The target is an ester cyclase, or possibly one domain of it, and the binder is a 119-residue nanobody.

Target sequence: MAEDAKGLARRWFEEVWNKKREEAISEMFAEGREARGLPEPDSVIRGPEEFKKFYRVMVQTFPDLHVDLDDLIEEGDRVAVRWTATMTHLGDGLGYAPTKKALTLVGASFLRCEDGKIVEGVNFMDFTRLIGELKK

Starting nanobody: EVQLVESGGGVVQPGGSLRLSCAASGSPVSLYTNAWYRQAPGKQRELVALITTSGNTASADSVKGRFTISRVNAKDTVYLQMNSLRPEDTALYYCYMLYVSDEPVANYWGQGTLVTVSS

Modelled complex:
């Protein structure tokens, strides 16, 4: 049974972000491939090891980060996911002293999948608004 | 090897109280963000409360004001004080430890302790 793009996307968010299994990043994100727009529109993360660095900052800053998938639309080997992330500002990994604020970030991810791995990702979210809340 | 053992679960009437304990071995609890998660039948596991290495806490809206997480580093033990229990708090409660540093993220789970709230 081959996992479709929707299945891989569900497993990616659940294993990596909700269960916080860092090793799942190497299992599901293909070497030599790019994730774009995470967190800034012009940001490019190349490969699992760079993703892990970003990931560690986010998990340290928001140790209760949880992602709900609001909608998934699949076409062939591509899936578009609209998601809502909830979190509490409890760490200083983004450079701001913890405010303890409960925060929500809404975004979308466009993923392409090959052989059970994510091979391309383009992400959209209002990260600037999130950072603005950490400063207050 | 890090191991977590929960205790203190049981059957209690609505409005009652329980105190859950999580005994950690293999590494000091002070190095981790410590948390309690729960899983009710037919539902996904959800965060109940957590406490960071620096002592900052957060809890789910559904338990805010009723549940308090605490940690005693000298005993390597994490607690969840549960007051004003409701039937919807019935679940298997898991102790959780999260290590985040410049090194790979690691996490550890206990086996769970069952809390049943019924009249």
């Amino acid at each position: 049974m081959a996992e479709d793009a929707k299945g891989l996307a569900r497993r990616w968010f659940e294993e990596v972000w909700n269960k916080k299994r860092e090793e799942a990043i190497s299992e599901m994100f293909a070497e030599g491939r790019e994730a774009r727009g995470l967190p800034e529109p012009d940001s490019v993360i190349r490969g699992p090891e760079e993703f892990k660095k970003f990931y560690r900052v986010m998990v340290q800053t928001f140790p209760d980060l949880h992602v709900d998938l609001d909608d998934l639309i699949e076409e062939g080997d591509r899936v578009a996911v609209r998601w809502t992330a909830t979190m509490t500002h409890l760490g200083d990994g983004l450079g701001y002293a913890p405010t303890k604020k409960a925060l929500t970030l809404v975004g979308a991810s466009f993923l392409r999948c090959e052989d059970g791995k994510i091979v391309e990702g383009v992400n959209f979210m209002d990260f600037t608004r999130l950072i603005g809340e950490l400063k207050k | 090897e890090v191991q977590l053992v929960e205790s203190g679960g049981g059957v209690v009437q609505p409005g009652g109280s329980l105190r859950l304990s999580c005994a950690a071995s293999g590494s000091p609890v002070s190095l981790y963000t410590n948390a309690w998660y729960r899983q009710a039948p037919g539902k996904q596991r959800e965060l109940v409360a957590l406490i960071t290495t620096s002592g900052n806490t957060a809890s789910a809206d559904s338990v805010k004001g009723r549940f308090t997480i605490s940690r005693v580093n000298a005993k390597d033990t994490v607690y969840l004080q549960m007051n004003s229990l409701r039937p919807e708090d019935t679940a298997l409660y898991y102790c959780y430890m999260l290590y985040v540093s410049d090194e790979p993220v690691a996490n550890y789970w206990g086996q769970g302790t069952l809390v049943t709230v019924s009249s």

Numbering runs sequentially along each chain, without an antibody scheme. The site on the target combines helical residues (Lys19, Glu22, Tyr55, Arg56, Val59, Gln60), loop residues (Lys20, Arg21, Pro63, Asp64, Leu90, Pro98) and strand residues (Thr88, Lys100).

All structures are models, and every effect on binding is predicted from them, not measured. Each mutant is compared with the reference, the best design so far.

## Mutant 1: L98V and N107Q

Together, the CDR3 changes L98V and N107Q are computed to be strongly unfavorable. In the reference, Leu98 packs against the target's Lys20, Val59 and Pro63, while Asn107 hydrogen-bonds to the backbone of target Lys19 and Lys20. Shortening one side chain and lengthening the other could disturb either fit, but the mutant yields no reliable pose to inspect.

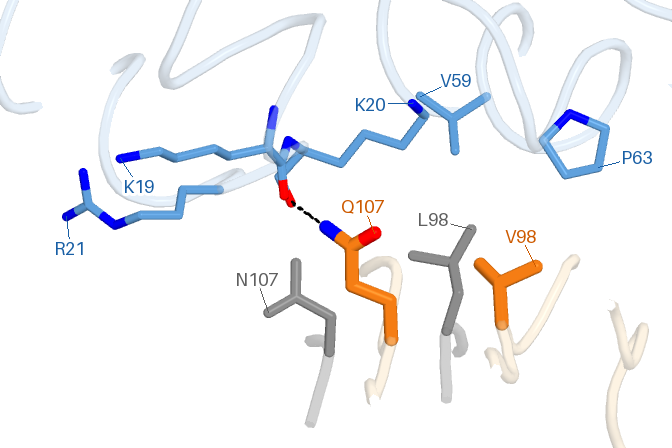
L98V and N107Q near target Lys19, Lys20, Arg21, Val59 and Pro63, with old side chains gray, new ones orange and target residues blue. In every panel, a dashed line is a polar contact in that particular model; only those that persist from model to model count as bonds in the text.

## Mutant 2: N56L and T57I

With N56L and T57I in CDR2, predicted binding is improved. The binder's Asn56 packs only on target Lys100, whereas leucine also reaches Leu90 and Pro98, a plausible hydrophobic match. Position 57 grazes Leu90 with either side chain. Elsewhere, binder Val100 gains contact with target Val59, while Leu50 and Val105 lose their packing on target Leu90 and Glu22, respectively. Both changes enter the reference.

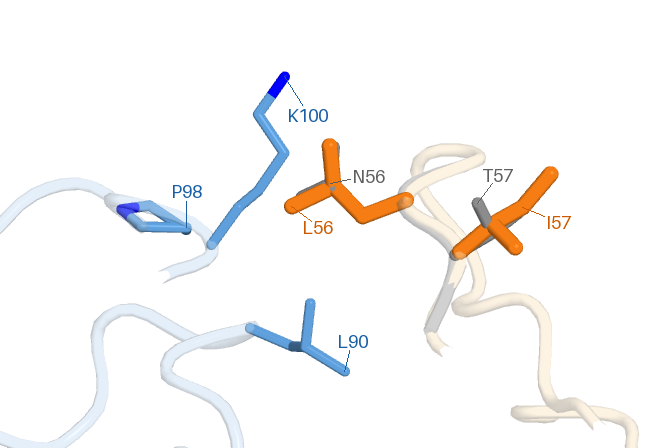
N56L and T57I near target Leu90, Pro98 and Lys100.

## Mutant 3: L98K and S101G

The CDR3 mutant carrying L98K and S101G is predicted to bind far worse, and its placement is uncertain. Lysine would bring a positive charge against the target's Lys20 and nonpolar Val59 and Pro63. Binder Ser101 hardly meets target Arg56, but glycine could loosen the loop, so either change may contribute.

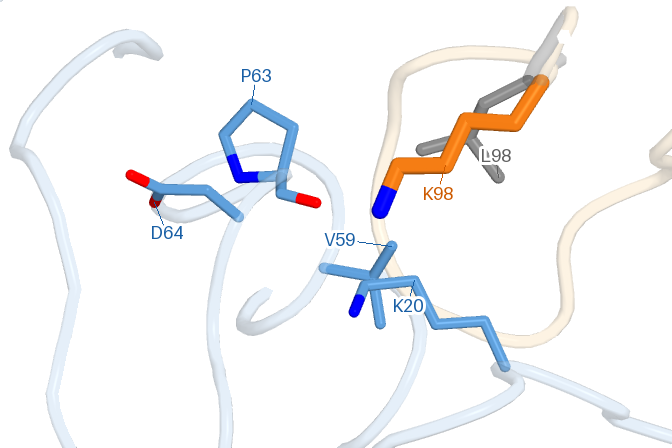
L98K overlaid on the reference pose, with target Lys20, Val59, Pro63 and Asp64.

## Mutant 4: L56F and E103W

Combining L56F in CDR2 with E103W in CDR3 greatly reduces predicted binding. No dependable pose emerges. Phenylalanine may be too bulky for leucine's place on target Leu90, Pro98 and Lys100, while tryptophan removes a negative charge at the fringe of target Arg56. Their effects cannot be separated.

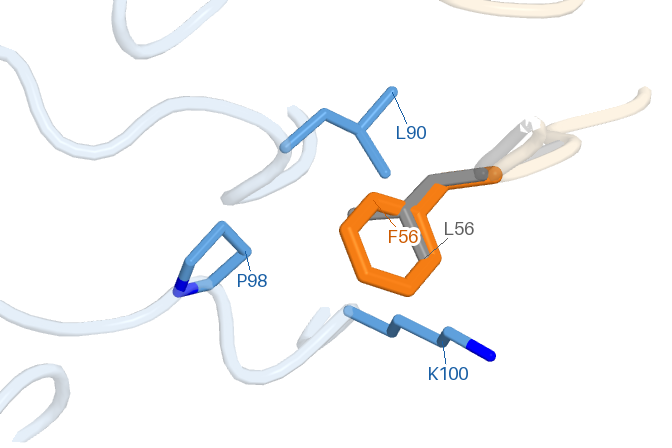
L56F beside target Leu90, Pro98 and Lys100.

## Mutant 5: T33D

T33D, in CDR1, is computed to be highly unfavorable. The binder's threonine only brushes target Pro63, and the mutant cannot be placed with confidence. So light a contact explains little, although a carboxylate might be costly to shield from water there.

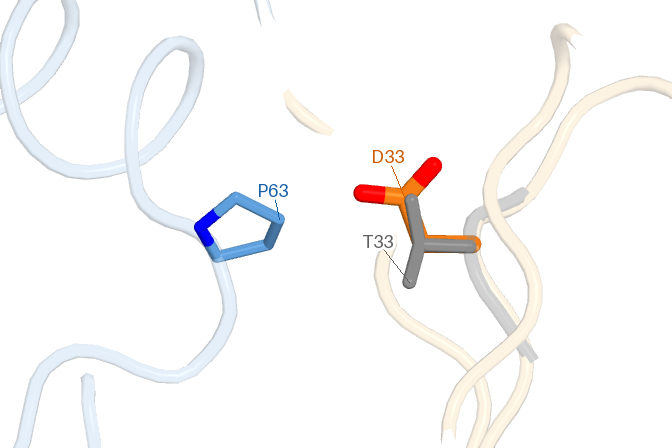
T33D overlaid on the reference pose, with target Pro63.

## Mutant 6: L50Y and P104I

L50Y in CDR2 and P104I in CDR3 give a mutant predicted to bind worse. Tyrosine keeps leucine's packing on target Pro63 and Asp64, adds Leu90, and hydrogen-bonds to the Pro63 backbone. Position 104 stays marginal to target Glu22 and Arg56.

Binder Ile57 and Glu103 gain backbone hydrogen bonds to target Lys100 and Arg56, respectively, and Val105 gains packing on Arg56. However, binder Thr52 loses target Leu90, and Ala58 loses Thr88. The larger ring may shift CDR2 at a cost that outweighs the gains.

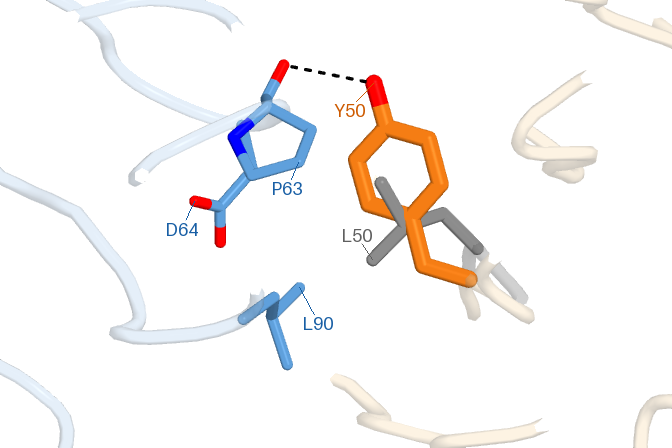
L50Y beside target Pro63, Asp64 and Leu90.

## Mutant 7: S54D

The CDR2 change S54D is computed to be favorable. Neither serine nor aspartate makes a lasting contact with the target, so the contacts offer no explanation; an effect on loop shape or longer-range electrostatics is possible. Asp54 is carried forward.

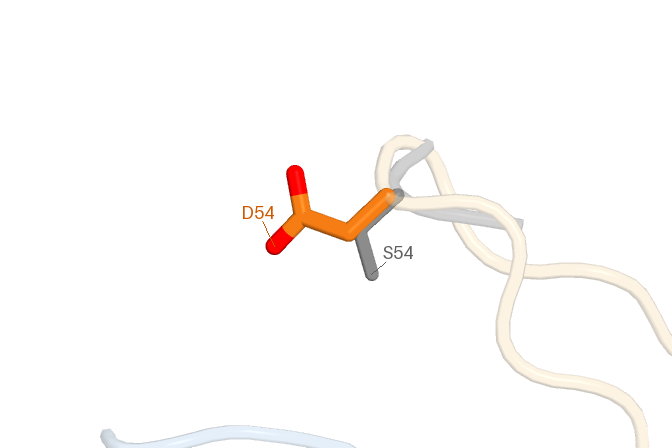
S54D, with no target residue close enough to draw.

## Mutant 8: T53I

T53I, next door in CDR2, leaves predicted binding essentially unchanged. Neither side chain steadily engages the target, so the added hydrophobic surface presumably has no partner. The reference keeps threonine.

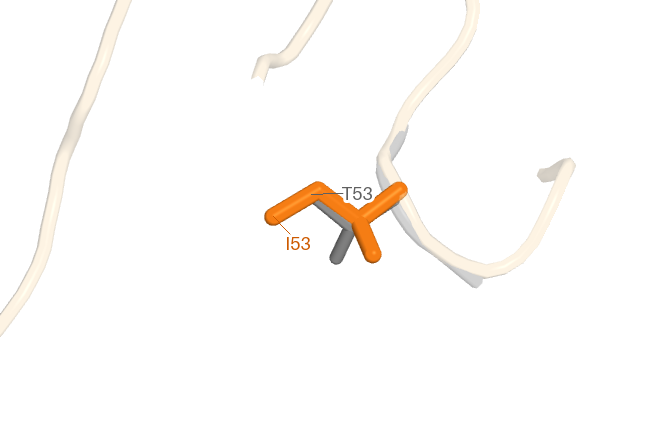
T53I, with no target residue within drawing range.

## Mutant 9: V105D

With V105D in CDR3, predicted binding is sharply reduced. The binder's valine packs on target Tyr55 and makes a backbone hydrogen bond to Glu22. The mutant has no trustworthy pose, but aspartate would plausibly sacrifice nonpolar packing and repel that glutamate.

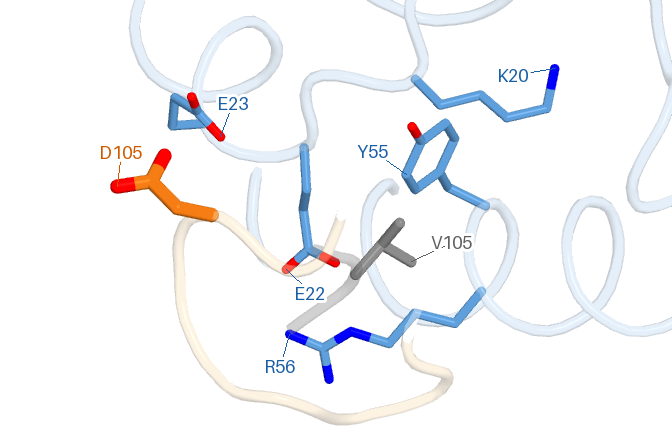
V105D overlaid on the reference pose, with target Lys20, Glu22, Glu23, Tyr55 and Arg56.

## Mutant 10: Y96L

Y96L, at the base of CDR3, is predicted to bind much worse, with no well-defined pose. Binder Tyr96 makes only glancing contact with target Lys20, too little to account for the loss. Its ring may instead support the loop.

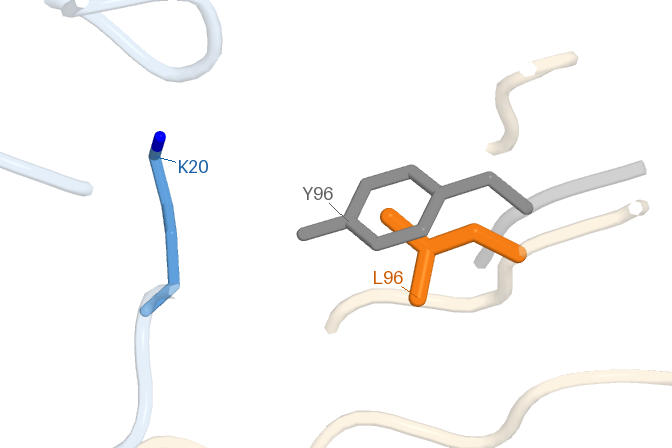
Y96L near target Lys20.

## Mutant 11: V100N and S101W

The CDR3 pair V100N and S101W is computed to be very unfavorable. Asparagine retains valine's packing on target Val59 and Gln60 and adds a hydrogen bond to the Val59 backbone. Position 101 trades a faint contact with target Arg56 for one with Gln60, and binder Glu103 gains packing and a salt bridge with Arg56. These gains do not explain the outcome; burying an amide or accommodating tryptophan may cost more than they return.

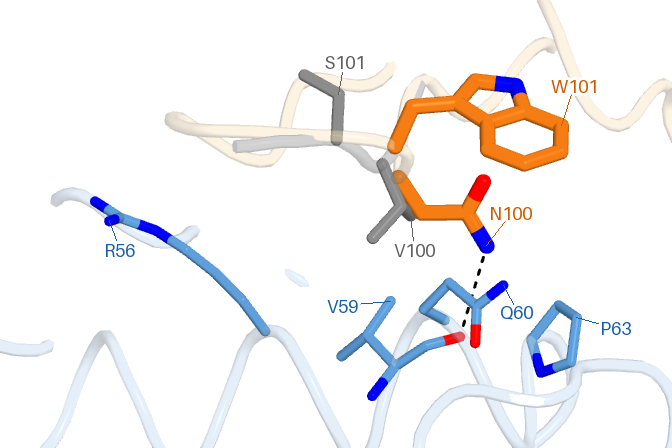
V100N and S101W with target Arg56, Val59, Gln60 and Pro63.

## Mutant 12: L56Q

L56Q in CDR2 reduces predicted binding by a wide margin. Glutamine keeps leucine's contact with target Leu90 but loses Pro98 and Lys100, and binder Leu50 regaining Leu90 does not compensate. This single change supports the inference that the patch prefers a nonpolar partner.

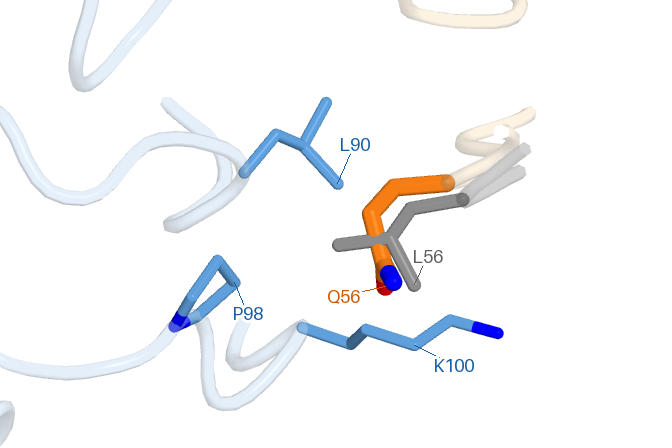
L56Q beside target Leu90, Pro98 and Lys100.

## Mutant 13: L98V

On its own, L98V in CDR3 is predicted to bind far worse, again without a credible pose. Valine is hydrophobic but probably too short to span target Lys20, Val59 and Pro63. It could account for the loss in mutant 1, leaving the effect of N107Q unknown.

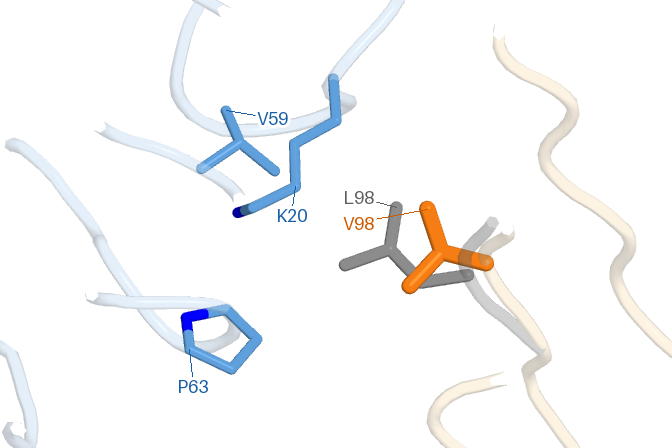
L98V overlaid on the reference pose, with target Lys20, Val59 and Pro63.

## Mutant 14: P104E

With P104E in CDR3, predicted binding is greatly improved. Like proline, glutamate only skims target Glu22 and Arg56. Its neighbors do more: binder Glu103 gains a backbone hydrogen bond to Arg56, and Val105 gains packing on Arg56 and Val59.

Removing proline may let the loop settle. Yet the same Arg56 contacts accompany isoleucine in the unfavorable mutant 6, so either L50Y masks a benefit there or glutamate's charge also matters. Glu104 joins the reference.

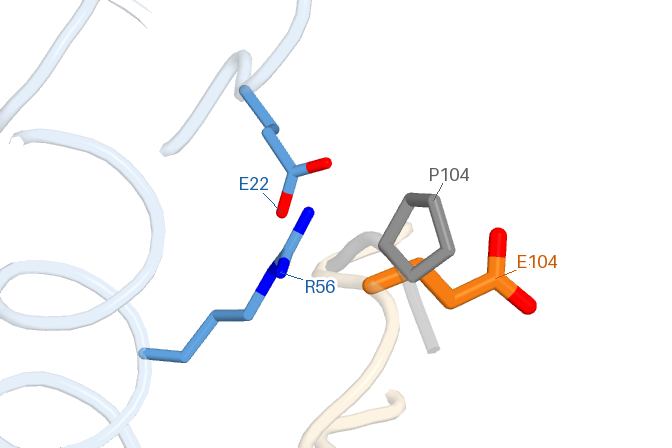
P104E near target Glu22 and Arg56.

## Mutant 15: S101E

S101E in CDR3 is computed to be unfavorable. Both side chains make minimal contact with target Arg56, which leaves the result unexplained. One possibility is repulsion from the binder's own Asp102, Glu103 and Glu104.

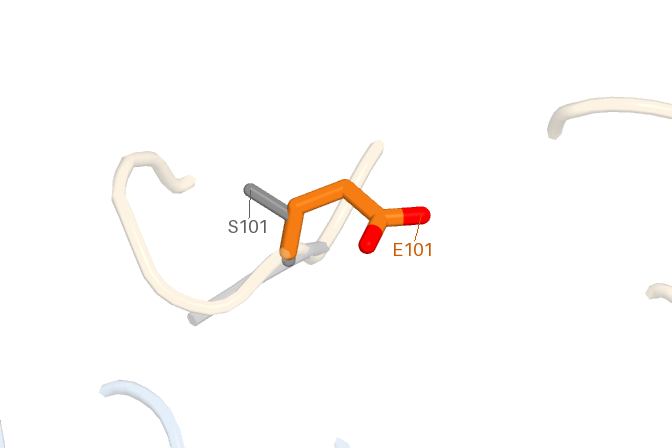
S101E, with no target residue near enough to show.

## What the predictions favor

The best design is mutant 14, carrying S54D, N56L, T57I and P104E. It is predicted to bind far better than the start, and its interface is modelled with confidence.

Final nanobody: EVQLVESGGGVVQPGGSLRLSCAASGSPVSLYTNAWYRQAPGKQRELVALITTDGLIASADSVKGRFTISRVNAKDTVYLQMNSLRPEDTALYYCYMLYVSDEEVANYWGQGTLVTVSS

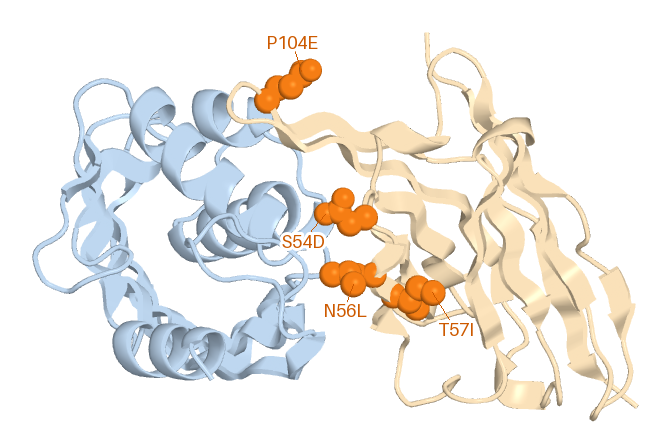
The final complex, with the target pale blue, the binder pale orange and side chains that differ from the start as orange spheres.

In CDR2, the predictions favor leucine at position 56 against target Leu90 and Pro98. Binder Leu50 and Thr52 also cover Leu90, and Ala58 rests on target Thr88.

In CDR3, they favor nonpolar side chains of the right size: Leu98 across target Lys20, Val59 and Pro63, Val100 on Val59 and Gln60, and Val105 on Tyr55, Arg56 and Val59. Backbone hydrogen bonds link binder Asp102 and Glu103 to target Arg56, and Val105 to Glu22, while Asn107 binds the backbone of target Lys19 and Lys20.

Acidic residues are favored at binder positions 54 and 104, which make little or no direct contact, but not at 33, 101 or 105. The predictions also argue against shortening Leu98, making position 56 polar or removing the ring of Tyr96, and none of the mutants that introduce a bulky aromatic residue improves on its reference.